A helical minibinder against RecX

The starting design is a 72-residue minibinder that lays its first and third helices against a mostly helical patch of the regulatory protein RecX from Hyphomicrobiales. All structures and binding outcomes here are computed predictions, and none has been measured at the bench.

Target sequence: MTTSSRAQRKARPVTLTWLQRAALHYLERYASSSENLRRVLARKVERRLRERDEPLGEDEQAAARALVDAVVELALAGGYVDDARYAQAKVASLRRKGGSRRAIAARLHARGLDRETIGRALREHETQEAHSADGAGCEPDAERVAARAYARRRRLGPFRPVGRAERRDRDVAAMVRAGFGYEVAREAIDGERVEESGSITGLSPFRPGR

Starting design: MSLPREILRVSEELEDILARNPEIDQETFDREFDRVFARNPPVRRRFVEPFRRILSTLIAIRNRRRRRRRRR

A model of the two together, with the target as the first chain:
């Protein structure tokens, strides 16, 4: 239902106010990195520039695109976009899904976060995990916790229903491809499956001889 | 009033100045700019530099376009 709008061909301007409203509308619905907000606003600008019957001159197009940067800068200055907070939330989510440090860093870098922000978020997550497990200060580090989560989700190693021994080398290789170091991958694949205490009838859990 | 709404109001005032004064020079714009921010203290400290950068760029582009049109 856009035929009558297209036929009228009113040139809608790219303005600071318009982009600010668009940014606020987007941020009310979504947590965002500064780069993701930039990409969203840039698409809106490009679409409005393409709607014109005659293209704007090169200088006018550059000015319109510069407004995107300006709105992102205002959002950062106003605190309603915060890359550190965004990175922290994404690290926590990806760690729960079994993301290795290397895979998380690559994914967040693709989303426009710089190495310093990503590294800080990963270190802060590690510190937060240690504090939450105060009574169990000998718990595995975050990378090993993630490796176990990865193996469980992908049914590798101790989580295979059958063929664990036959697939051992493939499973270690899969973990290395997912970004885990060899020793971490080996430990996750060669480790024991931890069961809940649901086997309480006096029977011991099965213990493989190795 | 919320800070995002206050920032938006400042943008509206500044864009209105540019719309009403298509041939505004940088010096005159700087005076109007300072008046807008004087009226909006909560926005002043963190946002003066971002706004000044944005609008000085827009004014410079408009002035280049005026020069090219006159050279026809």

Along helix 1, the binder's L3, P4 and I7 cover the area around target L24, G78 and Y80, and L8 rests against target T17, Q20 and R21. The contacts then turn polar: binder S11 hydrogen-bonds to target Q20, E12 pairs with target R21, and E15 meets the start of a target helix at L16 and T17. Along helix 3, binder F47, P50, F51, I54, L58 and I61 form a nonpolar stripe that follows an alanine-rich target helix. Beside it, binder R53, R64 and R65 form salt bridges with target E73, D59 and E60, respectively. Each step edits the template, meaning the best design so far.

Step 1 makes L8T and E12D, and the modelled interface deteriorates sharply. The variant cannot be placed reliably, so there are no new contacts to read. Threonine offers less nonpolar surface to target T17, Q20 and R21, and aspartate has less reach toward target R21; either could be responsible.

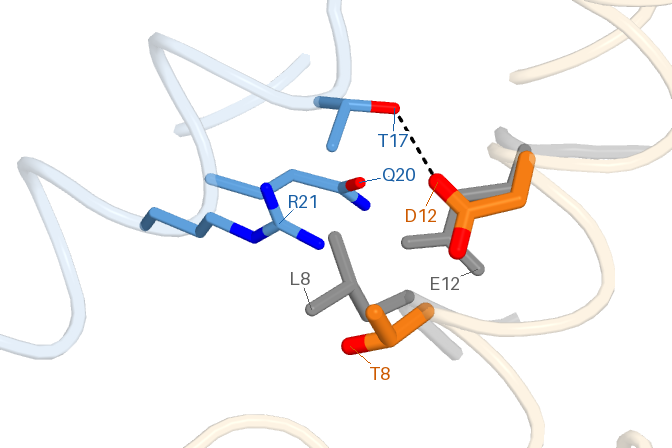
L8T and E12D beside target T17, Q20 and R21, with old side chains in gray, new ones in orange and target residues in blue. Only one of the repeated predictions is pictured each time, with dashes for its possible hydrogen bonds; the description keeps to bonds found in a majority of the models.

Step 2 tries E15A with I54V, which also brings a large deterioration. No dependable pose emerges. Binder E15 had hydrogen-bonded to the backbone of target L16 and T17 and to the T17 side chain, which an alanine side chain cannot do. That is a plausible cause, though trimming I54 beside target A70 may contribute.

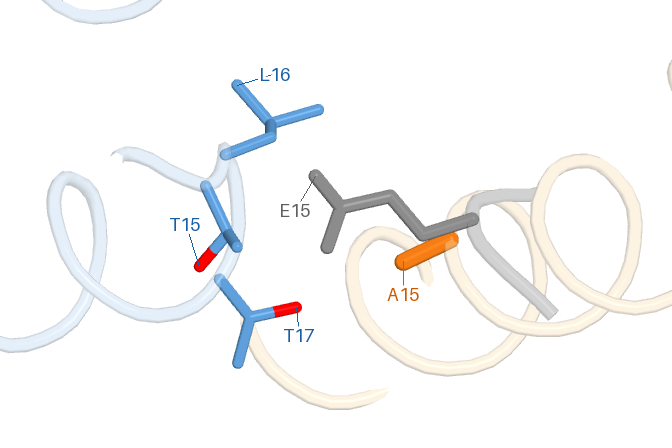
E15A with target T15, L16 and T17.

With R53Y and I61F in step 3, the modelled interface deteriorates badly, and the binder's position becomes uncertain. Tyrosine cannot keep the salt bridge to target E73, and phenylalanine may be too bulky where isoleucine lay against target D59 and A63.

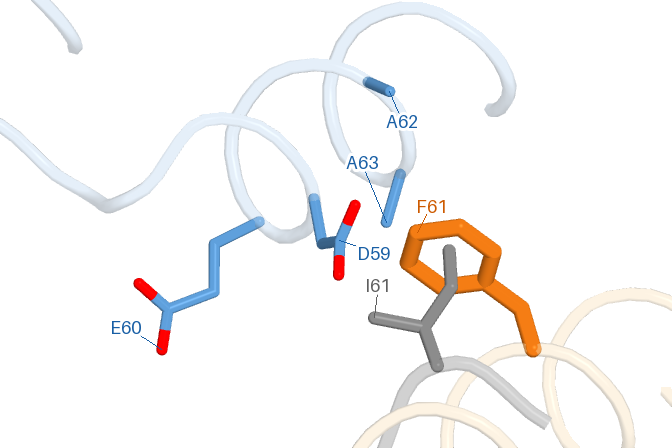
I61F near target D59, E60, A62 and A63.

Step 4 combines E12N and F47Q, and the modelled interface deteriorates greatly. Binder N12 hydrogen-bonds to target T17 but gives up the salt bridge with R21. Where the F47 ring covered target L74, A77 and G78, glutamine only grazes L74. Binder R46 also loses its hydrogen bond to the target A77 backbone, and some added packing by binder P50, F51 and I54 evidently fails to compensate.

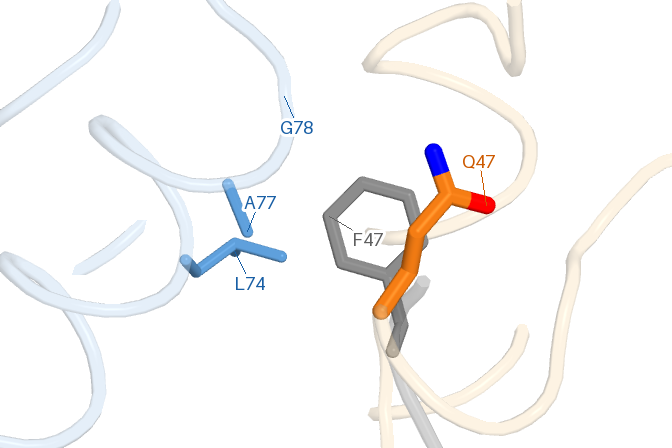
F47Q facing target L74, A77 and G78.

Step 5, F47H with R64K, leaves the modelled interface essentially unchanged, and the template is kept. Histidine makes only slight contact with target L74, and K64 drops the salt bridge to target D59. Binder F51 and I54 gain packing, which may offset these losses. Step 4 showed similar shifts with a far poorer result, so losing the F47 contacts need not be costly in itself, and the E12 edit may have mattered there.

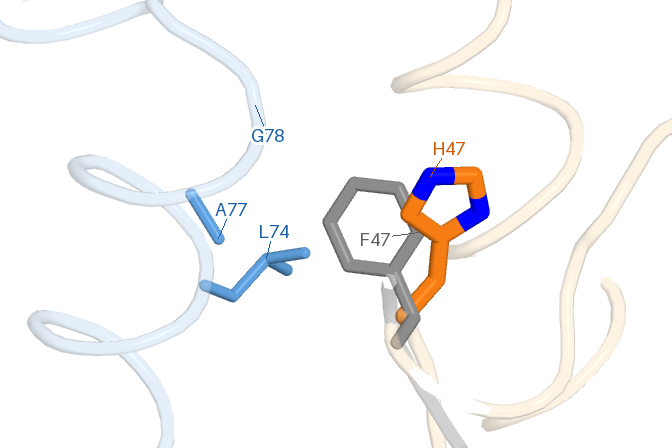
F47H facing target L74, A77 and G78.

R46W and R53L follow in step 6, and the modelled interface deteriorates severely. The variant has no trustworthy placement. In the template, R46 hydrogen-bonds to the backbone of target A77 and R53 pairs with target E73, and nonpolar replacements probably suit these polar partners poorly. As in step 3, the cost of losing R53 cannot be separated from the accompanying edit.

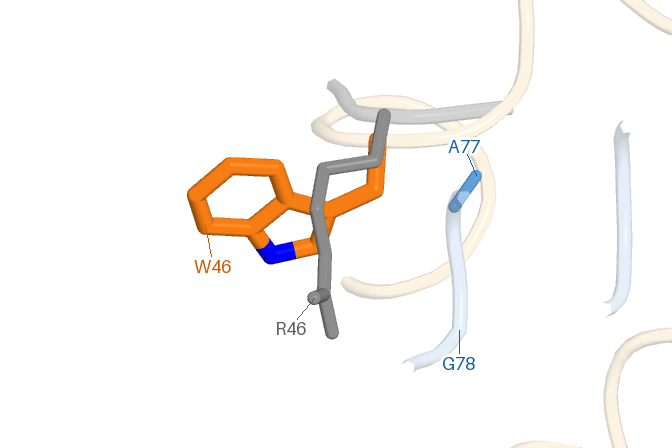
R46W near target A77 and G78, with the variant laid onto the template's pose.

Step 7 introduces F47W and I61L, and the modelled interface deteriorates. Tryptophan keeps target L74 and G78 and trades A77 for Y80, while L61 touches target A62 and A63 instead of D59 and A63. Elsewhere, binder P4, L8 and P50 lose contact with target L24, T17 and E73, respectively, suggesting that the new shapes disturb the seating of both helices.

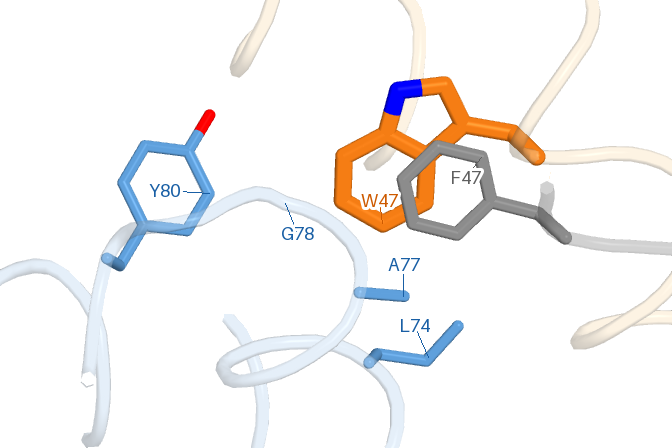
F47W among target L74, A77, G78 and Y80.

In step 8, E15Q and R64N make the modelled interface deteriorate steeply. No pose can be assigned with confidence. Glutamine is about the size of glutamate but lacks its charge, and a carboxylate is well suited to the exposed backbone NH groups at the start of a helix, as at target L16 and T17. Since the R64 salt bridge was lost harmlessly in step 5, E15Q is the likelier cause, though it is not isolated.

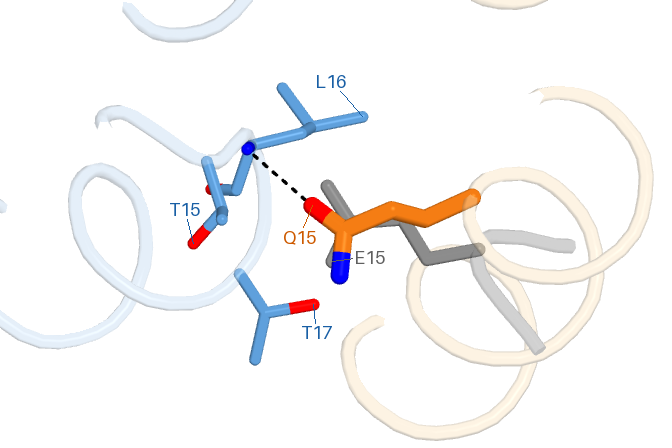
E15Q with target T15, L16 and T17.

Step 9 makes P50I and R65E, and the modelled interface improves. Proline touched target E73, whereas isoleucine reaches L74 as well, and it restores a backbone NH that may steady helix 3. Binder E65 still lies against target E60, but like charges now replace the salt bridge. The likely reading is that the gain at position 50 outweighs a penalty at 65. Both edits pass into the template.

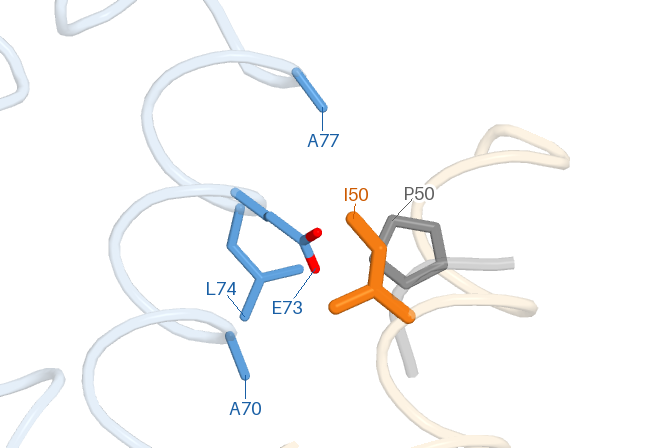
P50I beside target A70, E73, L74 and A77.

Step 10 tries F47N and I50M on this new template, and a large deterioration follows. N47 keeps target L74 but leaves A77 and G78 uncovered. M50 touches target E73 and L74 just as isoleucine did, yet binder R53 loses its salt bridge with E73. The missing ring, the more flexible methionine and the broken charge pair could each play a part.

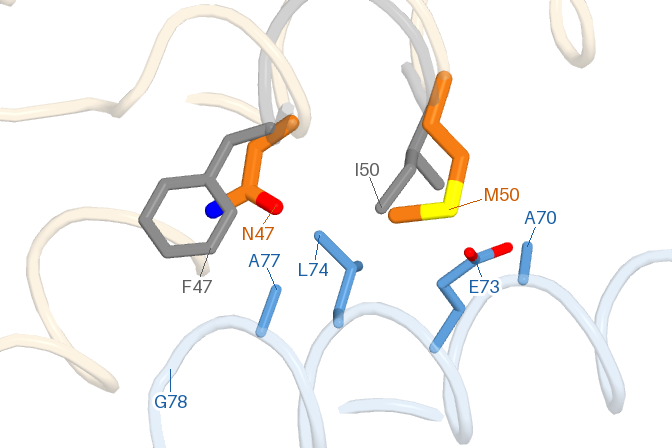
I50M and F47N along target A70, E73, L74, A77 and G78.

With E15I and L58N in step 11, the modelled interface again deteriorates sharply. Isoleucine merely brushes target T17, with none of glutamate's hydrogen bonds, and N58 makes no lasting contact where leucine met target A63. A nonpolar group now faces a polar site and a polar group interrupts the nonpolar stripe, so both edits look mismatched.

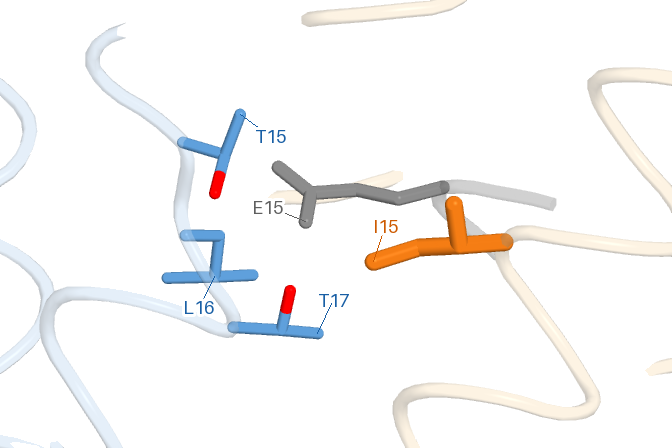
E15I with target T15, L16 and T17.

Step 12 combines I7L and E65R, and the modelled interface improves. The restored arginine pairs with target E60 and leans against D59. Nearby, binder R68 gains a salt bridge to target D59 and L58 reaches target L67, while farther away binder R44 hydrogen-bonds to the target A77 backbone. I7 had been touching target L74 in the template, whereas L7 only skims Q20. The contacts therefore point to the charge reversal, although the edits are not tested apart. Both are carried forward.

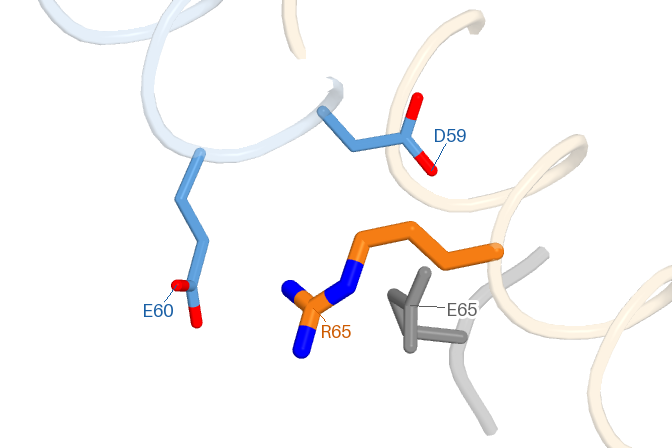
E65R opposite target D59 and E60.

L8F and L58A, in step 13, cause the modelled interface to deteriorate heavily. Phenylalanine meets the same target residues as leucine, Q20, R21 and L24, so its bulk adds no new partner. Alanine no longer reaches target A63 or L67, and binder I50 and I54 lose some packing too, which suggests a loosening of helix 3.

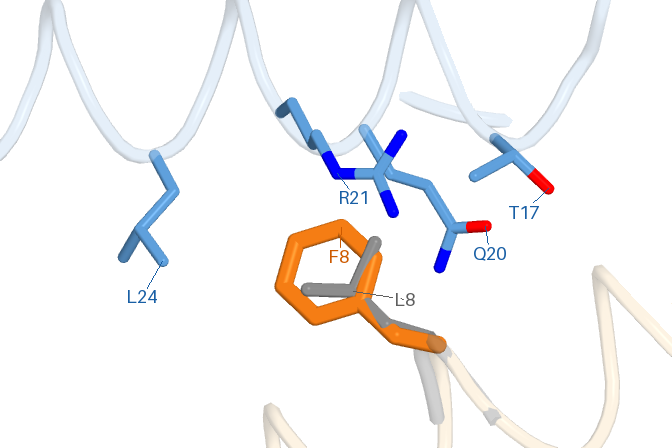
L8F among target T17, Q20, R21 and L24.

Step 14 brings P4V and F47Y, and the modelled interface deteriorates greatly. Valine keeps proline's contacts with target L24 and Y80. Tyrosine gains a hydrogen bond to the target A77 backbone but loses L74, and binder L8 parts from target R21. These modest changes do not fully explain so large an effect.

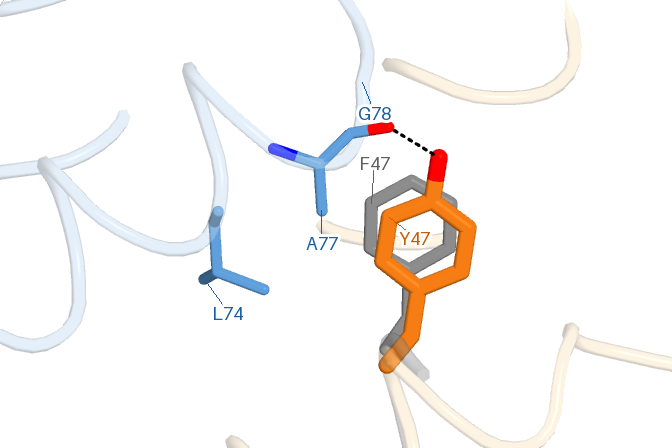
F47Y facing target L74, A77 and G78.

After V48G and I54L in step 15, the modelled interface holds about level, so the template stands. Binder position 48 has no steady contact either way. L54 keeps target A66, L67 and A70 and adds L16, but binder L58 loses target L67, and R46 replaces R44 as the binder's partner for the target A77 backbone. Gains and losses appear to cancel.

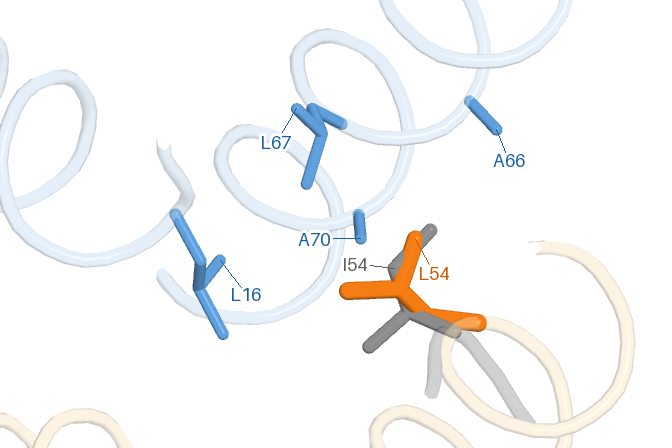
I54L among target L16, A66, L67 and A70.

The best design is the one from step 12, which differs from the start by I7L and P50I, with position 65 back at arginine. Its interface is predicted with confidence and is greatly improved over the starting one.

Final design: MSLPRELLRVSEELEDILARNPEIDQETFDREFDRVFARNPPVRRRFVEIFRRILSTLIAIRNRRRRRRRRR

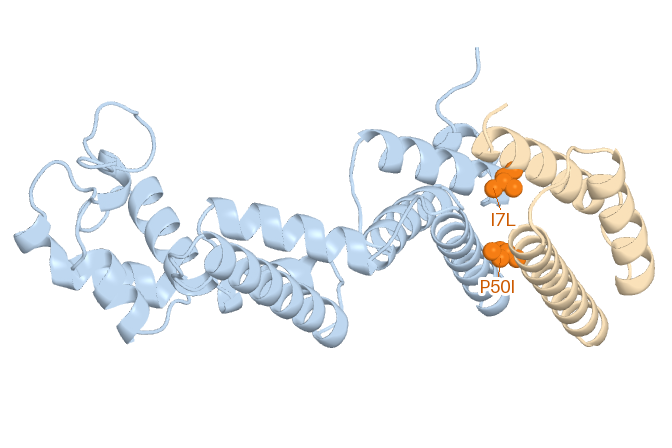
The final complex, with the target in pale blue, the binder in pale orange and the side chains changed by I7L and P50I as orange spheres.

Because the edits came in pairs, what RecX wants at any one position is an inference. On binder helix 1, the predictions favor glutamate at 15 to cap the target helix at L16 and T17, as every variant lacking it fares far worse. They also favor keeping E12 within reach of target R21 and leucine at 8. On helix 3, they favor nonpolar side chains long enough to meet the target surface from A63 to L74: isoleucine rather than proline at 50, isoleucine or leucine at 54, leucine at 58 and isoleucine at 61. Phenylalanine at 47 suits the patch at target L74, A77 and G78, and of its replacements only histidine appears in a variant that holds level.

Around that stripe, the predictions favor arginine at binder 53 and 65, facing target E73 and E60, while the salt bridge from position 64 seems dispensable. They argue against putting negative charge beside target D59 and E60, shrinking or polarizing position 58, and adding bulk at 8, 47 or 61.